# Designing a minibinder for endoribonuclease YbeY

The target is endoribonuclease YbeY from Acetobacteraceae.

Target sequence: MEPPSSTGHIRKQDVAGPEDSPLSVTLVPQGQPDAPEILVRDRGWRCHVHDPEKIVWRALAACTEYGGLPGTVVLATDREVRRLNARHRGRNKPTNVLTFDPPPGYEGGDIILALETVLREARRAGRPVANHLAHLVVHGSLHLAGYDHHHPGEACEMEMLEARLLSRLGVPNPWKPHA

Starting binder sequence: EDELLELAAEYAEAYLSALEEEAEEAGEEVSKEERLSRKEEQLEPARTYLLARLFIQLSREGKSGEEVDEIMDEAEELLDEFFDELLEEIRRRQ

A model of the two together, with the target as the first chain:
Amino acid sequence: MEPPSSTGHIRKQDVAGPEDSPLSVTLVPQGQPDAPEILVRDRGWRCHVHDPEKIVWRALAACTEYGGLPGTVVLATDREVRRLNARHRGRNKPTNVLTFDPPPGYEGGDIILALETVLREARRAGRPVANHLAHLVVHGSLHLAGYDHHHPGEACEMEMLEARLLSRLGVPNPWKPHA
Amino acid sequence: EDELLELAAEYAEAYLSALEEEAEEAGEEVSKEERLSRKEEQLEPARTYLLARLFIQLSREGKSGEEVDEIMDEAEELLDEFFDELLEEIRRRQ
Repeated sequence: MEPPSSTGHIRKQDVAGPEDSPLSVTLVPQGQPDAPEILVRDRGWRCHVHDPEKIVWRALAACTEYGGLPGTVVLATDREVRRLNARHRGRNKPTNVLTFDPPPGYEGGDIILALETVLREARRAGRPVANHLAHLVVHGSLHLAGYDHHHPGEACEMEMLEARLLSRLGVPNPWKPHA
Repeated sequence: EDELLELAAEYAEAYLSALEEEAEEAGEEVSKEERLSRKEEQLEPARTYLLARLFIQLSREGKSGEEVDEIMDEAEELLDEFFDELLEEIRRRQ
């Protein structure tokens, strides 16, 4: 007679649902996301932005017709973004937002934002933090949808689209001169 | 750990398969040396994506920054070993 500690469950045959499995299931990108996940890692986001999740949601919703909804948006800190960025060797991009494309054949993608840098950039531009947050979410979403800003023609197209989408959110064109 | 490495293998295969598909569609004749270089370049995104997803999972679990740092350090070492071994295997088979 065997003790019950030998569960007998068959792990290799389990067809795990998205959220009922251990860490490994969560690491796999989900299909087309119906409901992007928004995670806030630092209270500072709530101190500087009223209902930051709503702002992120509205920005993502504005981007839906261009495809590429992320699976997750993380409102993080400079330290956490710098840690993730440091692992990209030789990539000295601005650290206000990181985007992570899913592997080929997978959908989703991730956007991770750095609180202190977002605050600093908003202050420098004379812009409400909420508007800057919305801009960076739109920017990251378009990047995940395949838009690129490394060449002048592509950058101009992306900037025009960003301004259009932000206008729908009531956010002024970020590309108008501030100085 | 074993689950992380299984995903690493799965994602590596996805990137490498897409690379082969691109070369086939373009009809390119490329050297063995260039094909190896392209494979090495494509595996970096697999590593960084896995680390980002781990960060997200730890965030979902409410882990502190210190706990995250500890776990991420261990995962980075495991993934570095995995991808180094994979690249050596690819070099041997080309």

All structures and outcomes here are predictions from a structural model, plausible but never measured.

## Round 1

What does A14L+R60N do in the binder's first and second helices?

Prediction: The pair is computed to be unfavorable and is dropped. L14 packs against target P103 and Y106, which alanine only grazed. N60 touches target L39 but trades a salt bridge with target E37 for a hydrogen bond. The binder shifts, and its E10 loses a hydrogen bond to target Y106. Either replacement could be responsible.

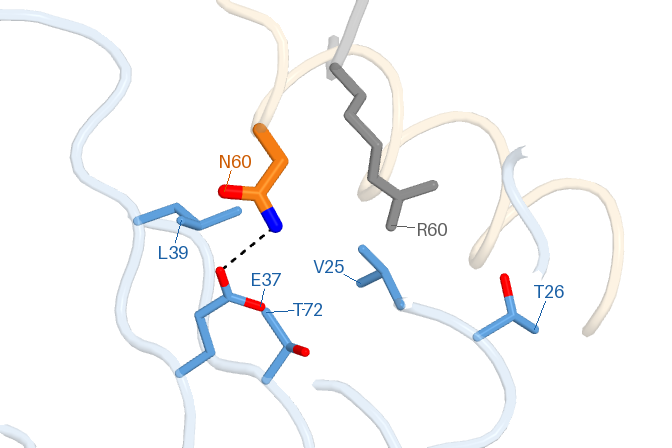
R60N near target E37 and L39, with the old side chain gray, the new one orange and target residues blue. The close-ups each come from a single predicted structure, whose polar contacts are dashed; the discussion ignores those that don't recur across predictions.

## Round 2

How does M72L fare in the binder's third helix?

Prediction: Predicted affinity holds steady, so methionine stays. Leucine also packs against target R83 and adds a backbone hydrogen bond to it. Either hydrophobic side chain seems to serve.

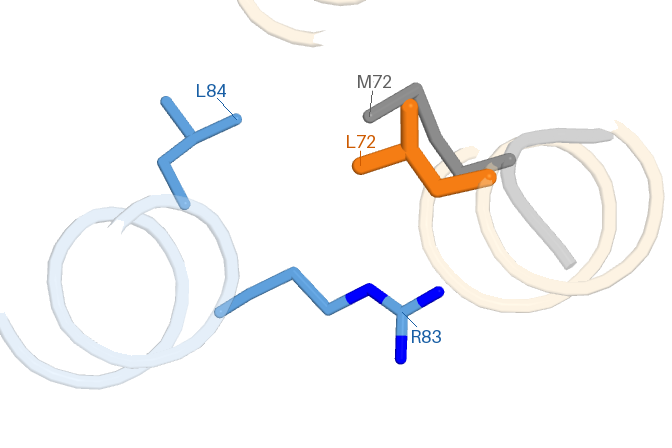
M72L beside target R83 and L84.

## Round 3

What follows from Q57R in the second helix?

Prediction: The replacement is computed to be neutral and is not kept. Glutamine rests on target T26, whereas arginine reaches target P22. Binder D69 also loses its salt bridge to target R83, with no evident net cost.

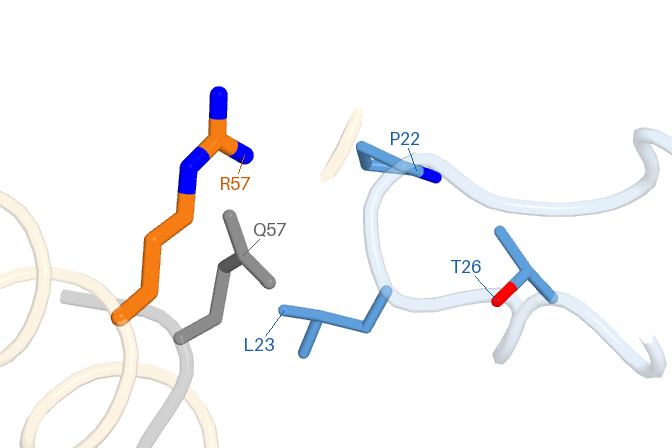
Q57R with target P22, L23 and T26.

## Round 4

What happens with I56V, also in the second helix?

Prediction: Binding is expected to be about as strong, and isoleucine remains. The shorter valine keeps target T72 but loses target D110. Binder R53 now packs on D110 and binder F55 on target V74, perhaps compensating.

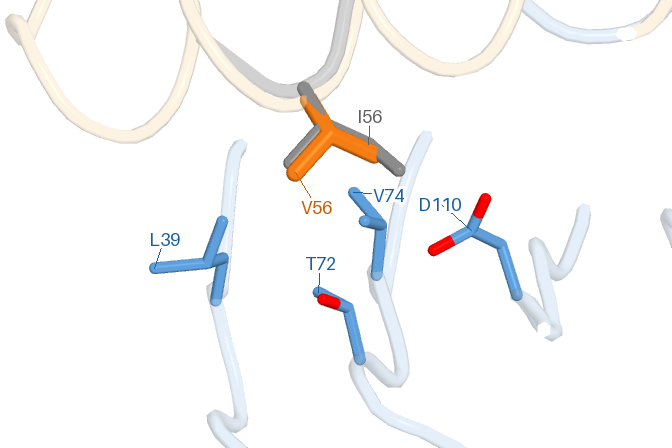
I56V among target L39, T72, V74 and D110.

## Round 5

How does the first helix respond to L7A?

Prediction: Predicted affinity barely moves, and the replacement is set aside. Leucine packs against target L27 and V28, while alanine only brushes L27. Binder Y11 picks up V28, which may offset the loss.

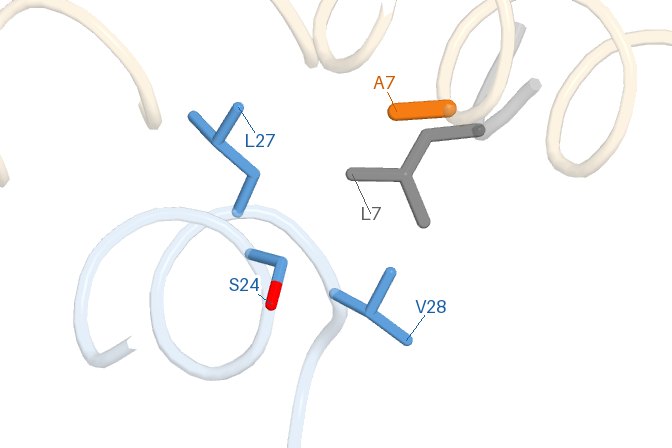
L7A near target L27 and V28.

## Round 6

What is the effect of F55E in the second helix?

Prediction: This design is expected to be a much weaker binder and is discarded. Phenylalanine packs among target R41, E80, L84 and I112. With glutamate, the model finds no reliable bound arrangement. Losing the ring and placing a negative charge near hydrophobic residues and target E80 probably both hurt.

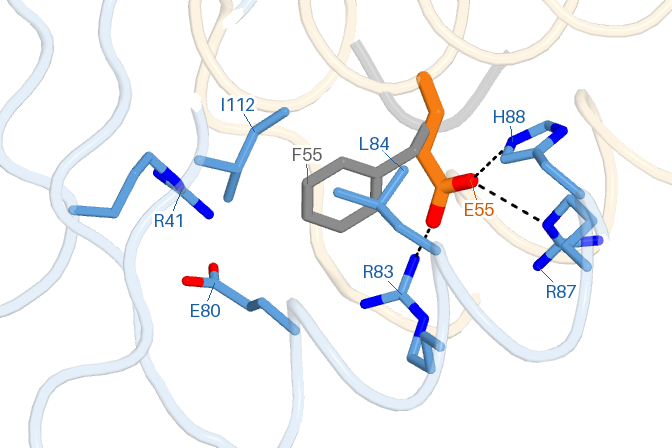
F55E with target R41, E80, L84 and I112.

## Round 7

What does E1S do at the binder's N-terminus?

Prediction: Predicted affinity rises sharply, making this the best design so far. Neither residue has a lasting contact with the target. Binder E10 gains packing on target Y106, and binder R53 on target D110, but both also appeared in round 4 without benefit. The contacts do not explain the gain.

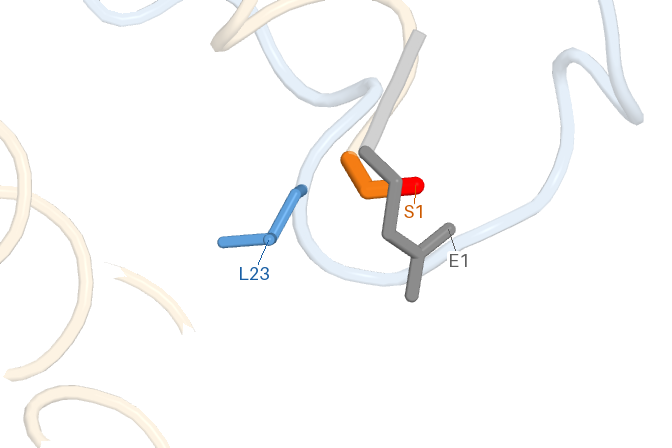
E1S and target L23, with the old binder overlaid on the new pose.

## Round 8

With S1 in place, what comes of E6R in the first helix?

Prediction: The charge reversal is computed to be neutral and is not adopted. Neither side chain engages the target consistently, which may be why the charge matters little.

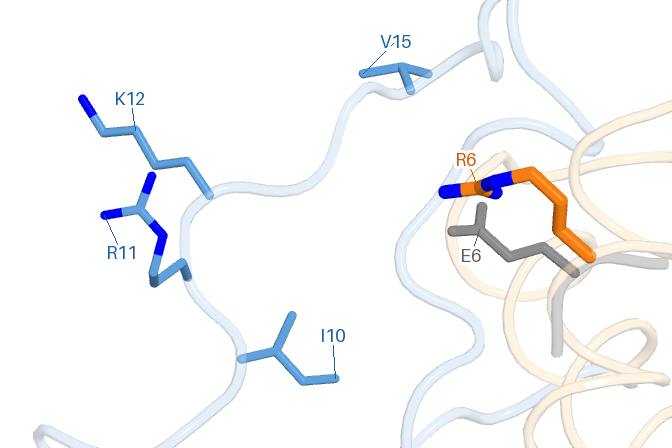
E6R with target I10, R11, K12 and V15.

## Round 9

How does I56F fare in the second helix?

Prediction: Predicted affinity falls steeply, so isoleucine stays. In the best design so far, it packs against target T72, V74 and D110. Phenylalanine exchanges T72 for target I112, the binder shifts, and binder F55 loses target A76. Since valine was tolerated, the ring is probably too bulky for this site.

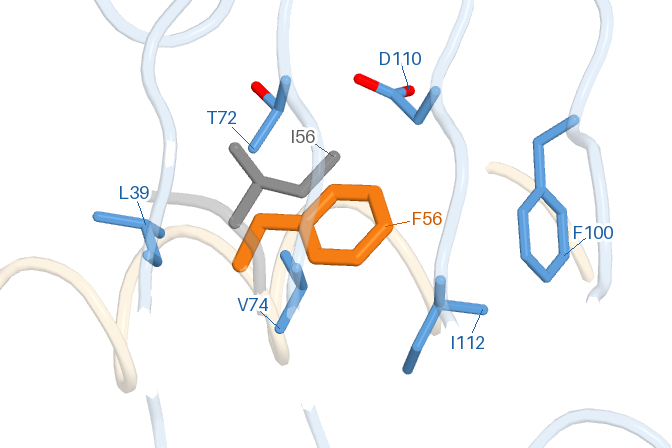
I56F among target T72, V74, D110 and I112.

## Round 10

What results from E10R+G65S in the first and third helices?

Prediction: Predicted affinity is about the same, and neither replacement is kept. R10 gives up glutamate's hydrogen bond and packing with target Y106. S65 forms a hydrogen bond to target E80, where glycine only skimmed target R41. The effects may cancel, or both may be small.

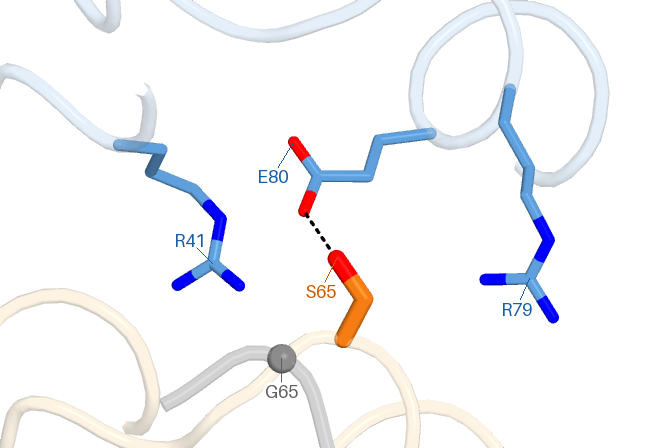
G65S near target R41, R79 and E80.

## Round 11

What does E3M+E61W do in the first and second helices?

Prediction: The pair is expected to give a weaker binder and is dropped. M3 loses glutamate's faint touch on target L23, while W61, at a position previously out of steady contact, only grazes that residue. Binder Y49 stops packing on target F100. That loss may contribute, but it cannot be assigned to either replacement.

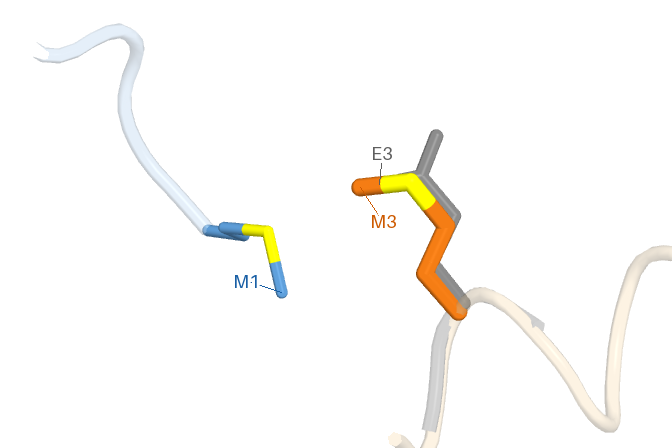
E3M and target M1, with the old binder overlaid on the new pose.

## Round 12

How does E3P+T48E fare in the same two helices?

Prediction: The pair is computed to be favorable and joins S1 in the best design so far. P3 brushes target L23, as glutamate did. E48 trades threonine's packing on target R87 for light contact with target R87, H88 and F100. Binder L4 and L54 now pack on target L27, and binder R53 loses packing on target D110 but hydrogen-bonds to target Q30.

Proline can suit the start of a helix, and glutamate may suit the positive charge of target R87, but their contributions cannot be separated.

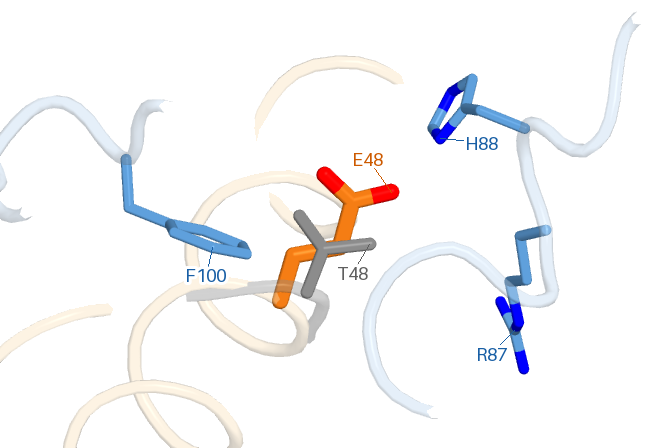
T48E beside target R87, H88 and F100.

## Round 13

What follows from R53K in the second helix?

Prediction: Binding strength is expected to stay level, and arginine is retained. Lysine preserves the salt bridge to target D110, while the hydrogen bonds from this position and binder Y49 to target Q30 disappear. The positive charge may matter more than those bonds.

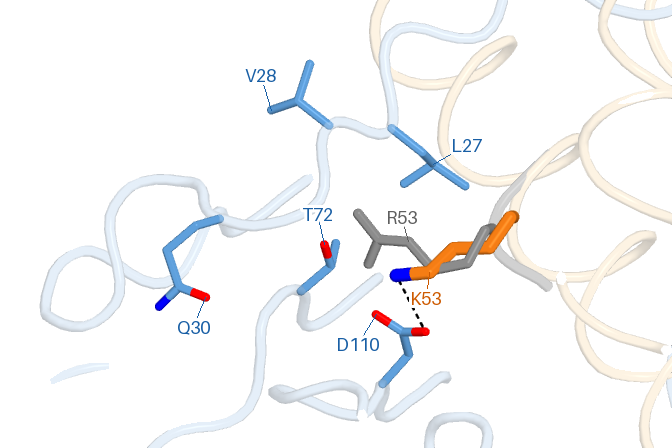
R53K near target Q30 and D110.

## Round 14

What is the effect of E81A in the third helix?

Prediction: The replacement is computed to make little difference and is not carried forward. This fits a position where neither residue stays in contact with the target.

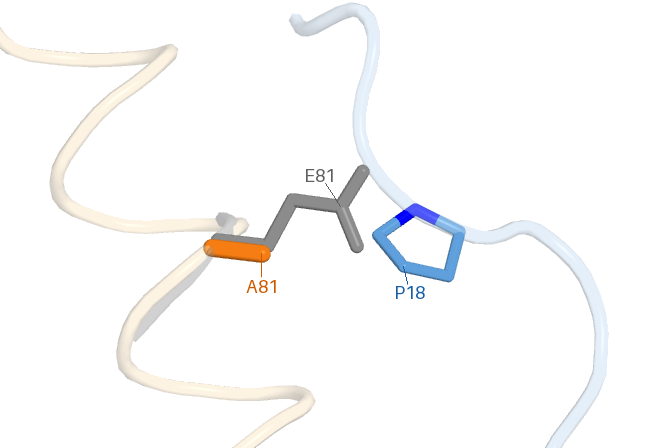
E81A and target P18, with the old binder overlaid on the new pose.

## Round 15

How does the third helix respond to L78Q+F82L?

Prediction: Predicted affinity falls, and the pair is discarded. Q78 still packs against target L23, and neither residue at 82 has a steady target contact. Binder Y49 loses its hydrogen bond to target Q30, but that was tolerated in round 13. Polar glutamine may suit L23 less well, or the binder's own packing may suffer; the contacts leave this open.

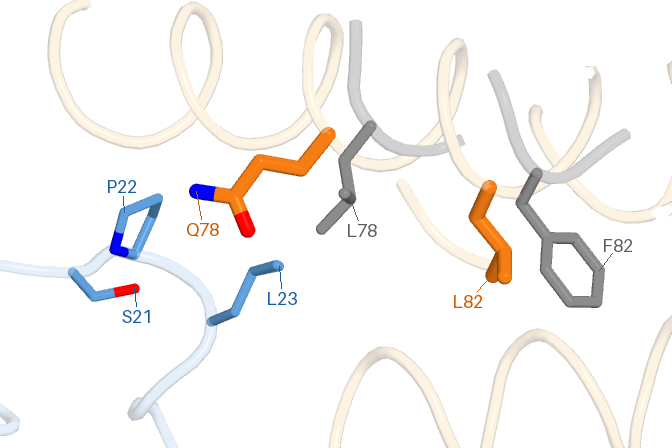
L78Q+F82L with target S21, P22 and L23.

## Round 16

What comes of L4F+E6R in the first helix?

Prediction: The combination is computed to be neutral and is set aside. F4 keeps leucine's contact with target L27 and also reaches target L23, while R6 stays unengaged. Elsewhere, binder Y49 loses its bond to target Q30, and binder E74 its packing on target P22.

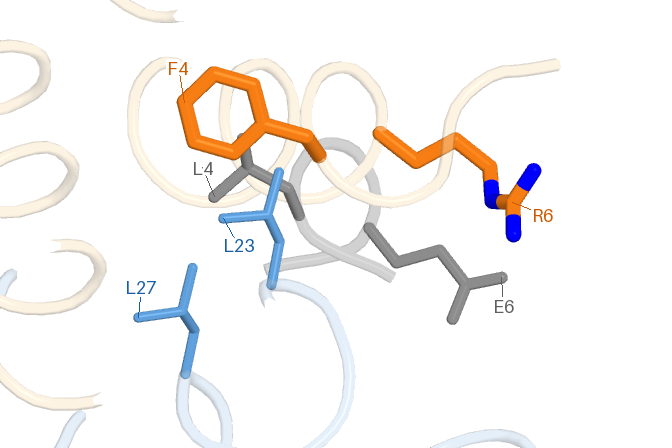
L4F+E6R with target L23 and L27.

## Round 17

What does E6R do alone, now that P3 and E48 are present?

Prediction: Predicted affinity is essentially unchanged, so glutamate stays. Position 6 again finds no lasting target partner. Binder E48 gains packing on target F100, and binder R53 loses its hydrogen bond to target Q30.

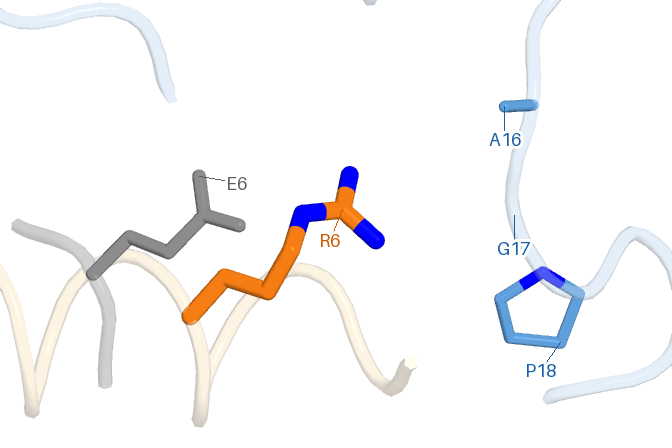
E6R with target A16, G17 and P18.

## Round 18

How does A75G fare in the third helix?

Prediction: The design is expected to bind about equally well, and alanine is kept. Both residues only skim target L23. Binder E48 and Q57 gain packing on target H88 and L27 respectively, while binder F55 and M72 lose it on target V74 and R83.

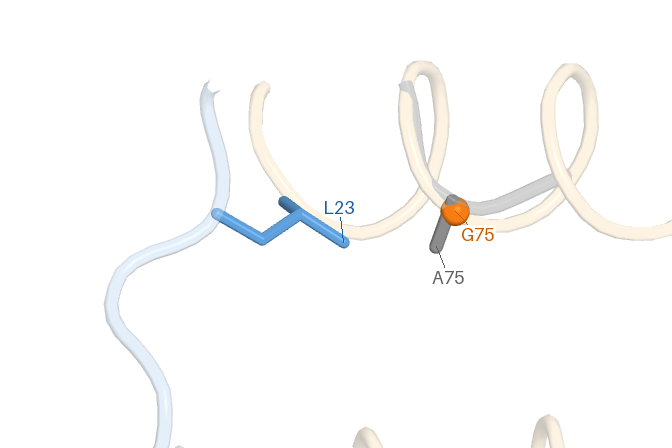
A75G and target L23, with the old binder overlaid on the new pose.

## The best design

The best design overall comes from round 12 and carries E1S+E3P+T48E. It is expected to be a much stronger binder than the starting design, and its interface is modelled with confidence.

Final binder sequence: SDPLLELAAEYAEAYLSALEEEAEEAGEEVSKEERLSRKEEQLEPAREYLLARLFIQLSREGKSGEEVDEIMDEAEELLDEFFDELLEEIRRRQ

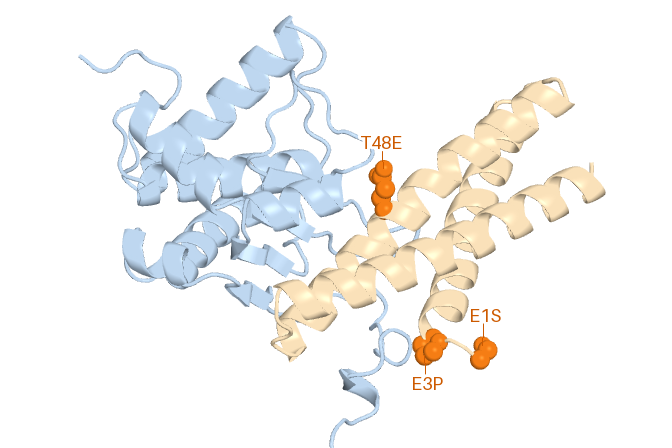
The final complex, with the target pale blue, the binder pale orange and side chains that differ from the start as orange spheres.

## What this target wants from a binder

The predictions favor a well-fitted hydrophobic center on the binder's second helix. Keep the ring of F55 against target V74, A76, L84 and I112, and a modest branched residue, isoleucine or valine, at 56 against target T72. Glutamate at 55 and phenylalanine at 56 bring the largest predicted losses.

Around this center, the model pairs opposite charges: arginine or lysine at binder 53 with target D110, binder R60 with target E37, and binder D69, D73 and E76 with target R83. Binder Y11, Y15 and Y49 cover the target's proline-rich loop around P103, while binder L4, L7 and L54 meet target L27. Most of these contacts are not tested individually.

The predictions also favor serine at binder position 1, for reasons the contacts do not reveal, and P3 together with E48. They disfavor A14L+R60N, E3M+E61W and L78Q+F82L as pairs, while binder positions 6, 7, 57, 72, 75 and 81 tolerate the replacements tried.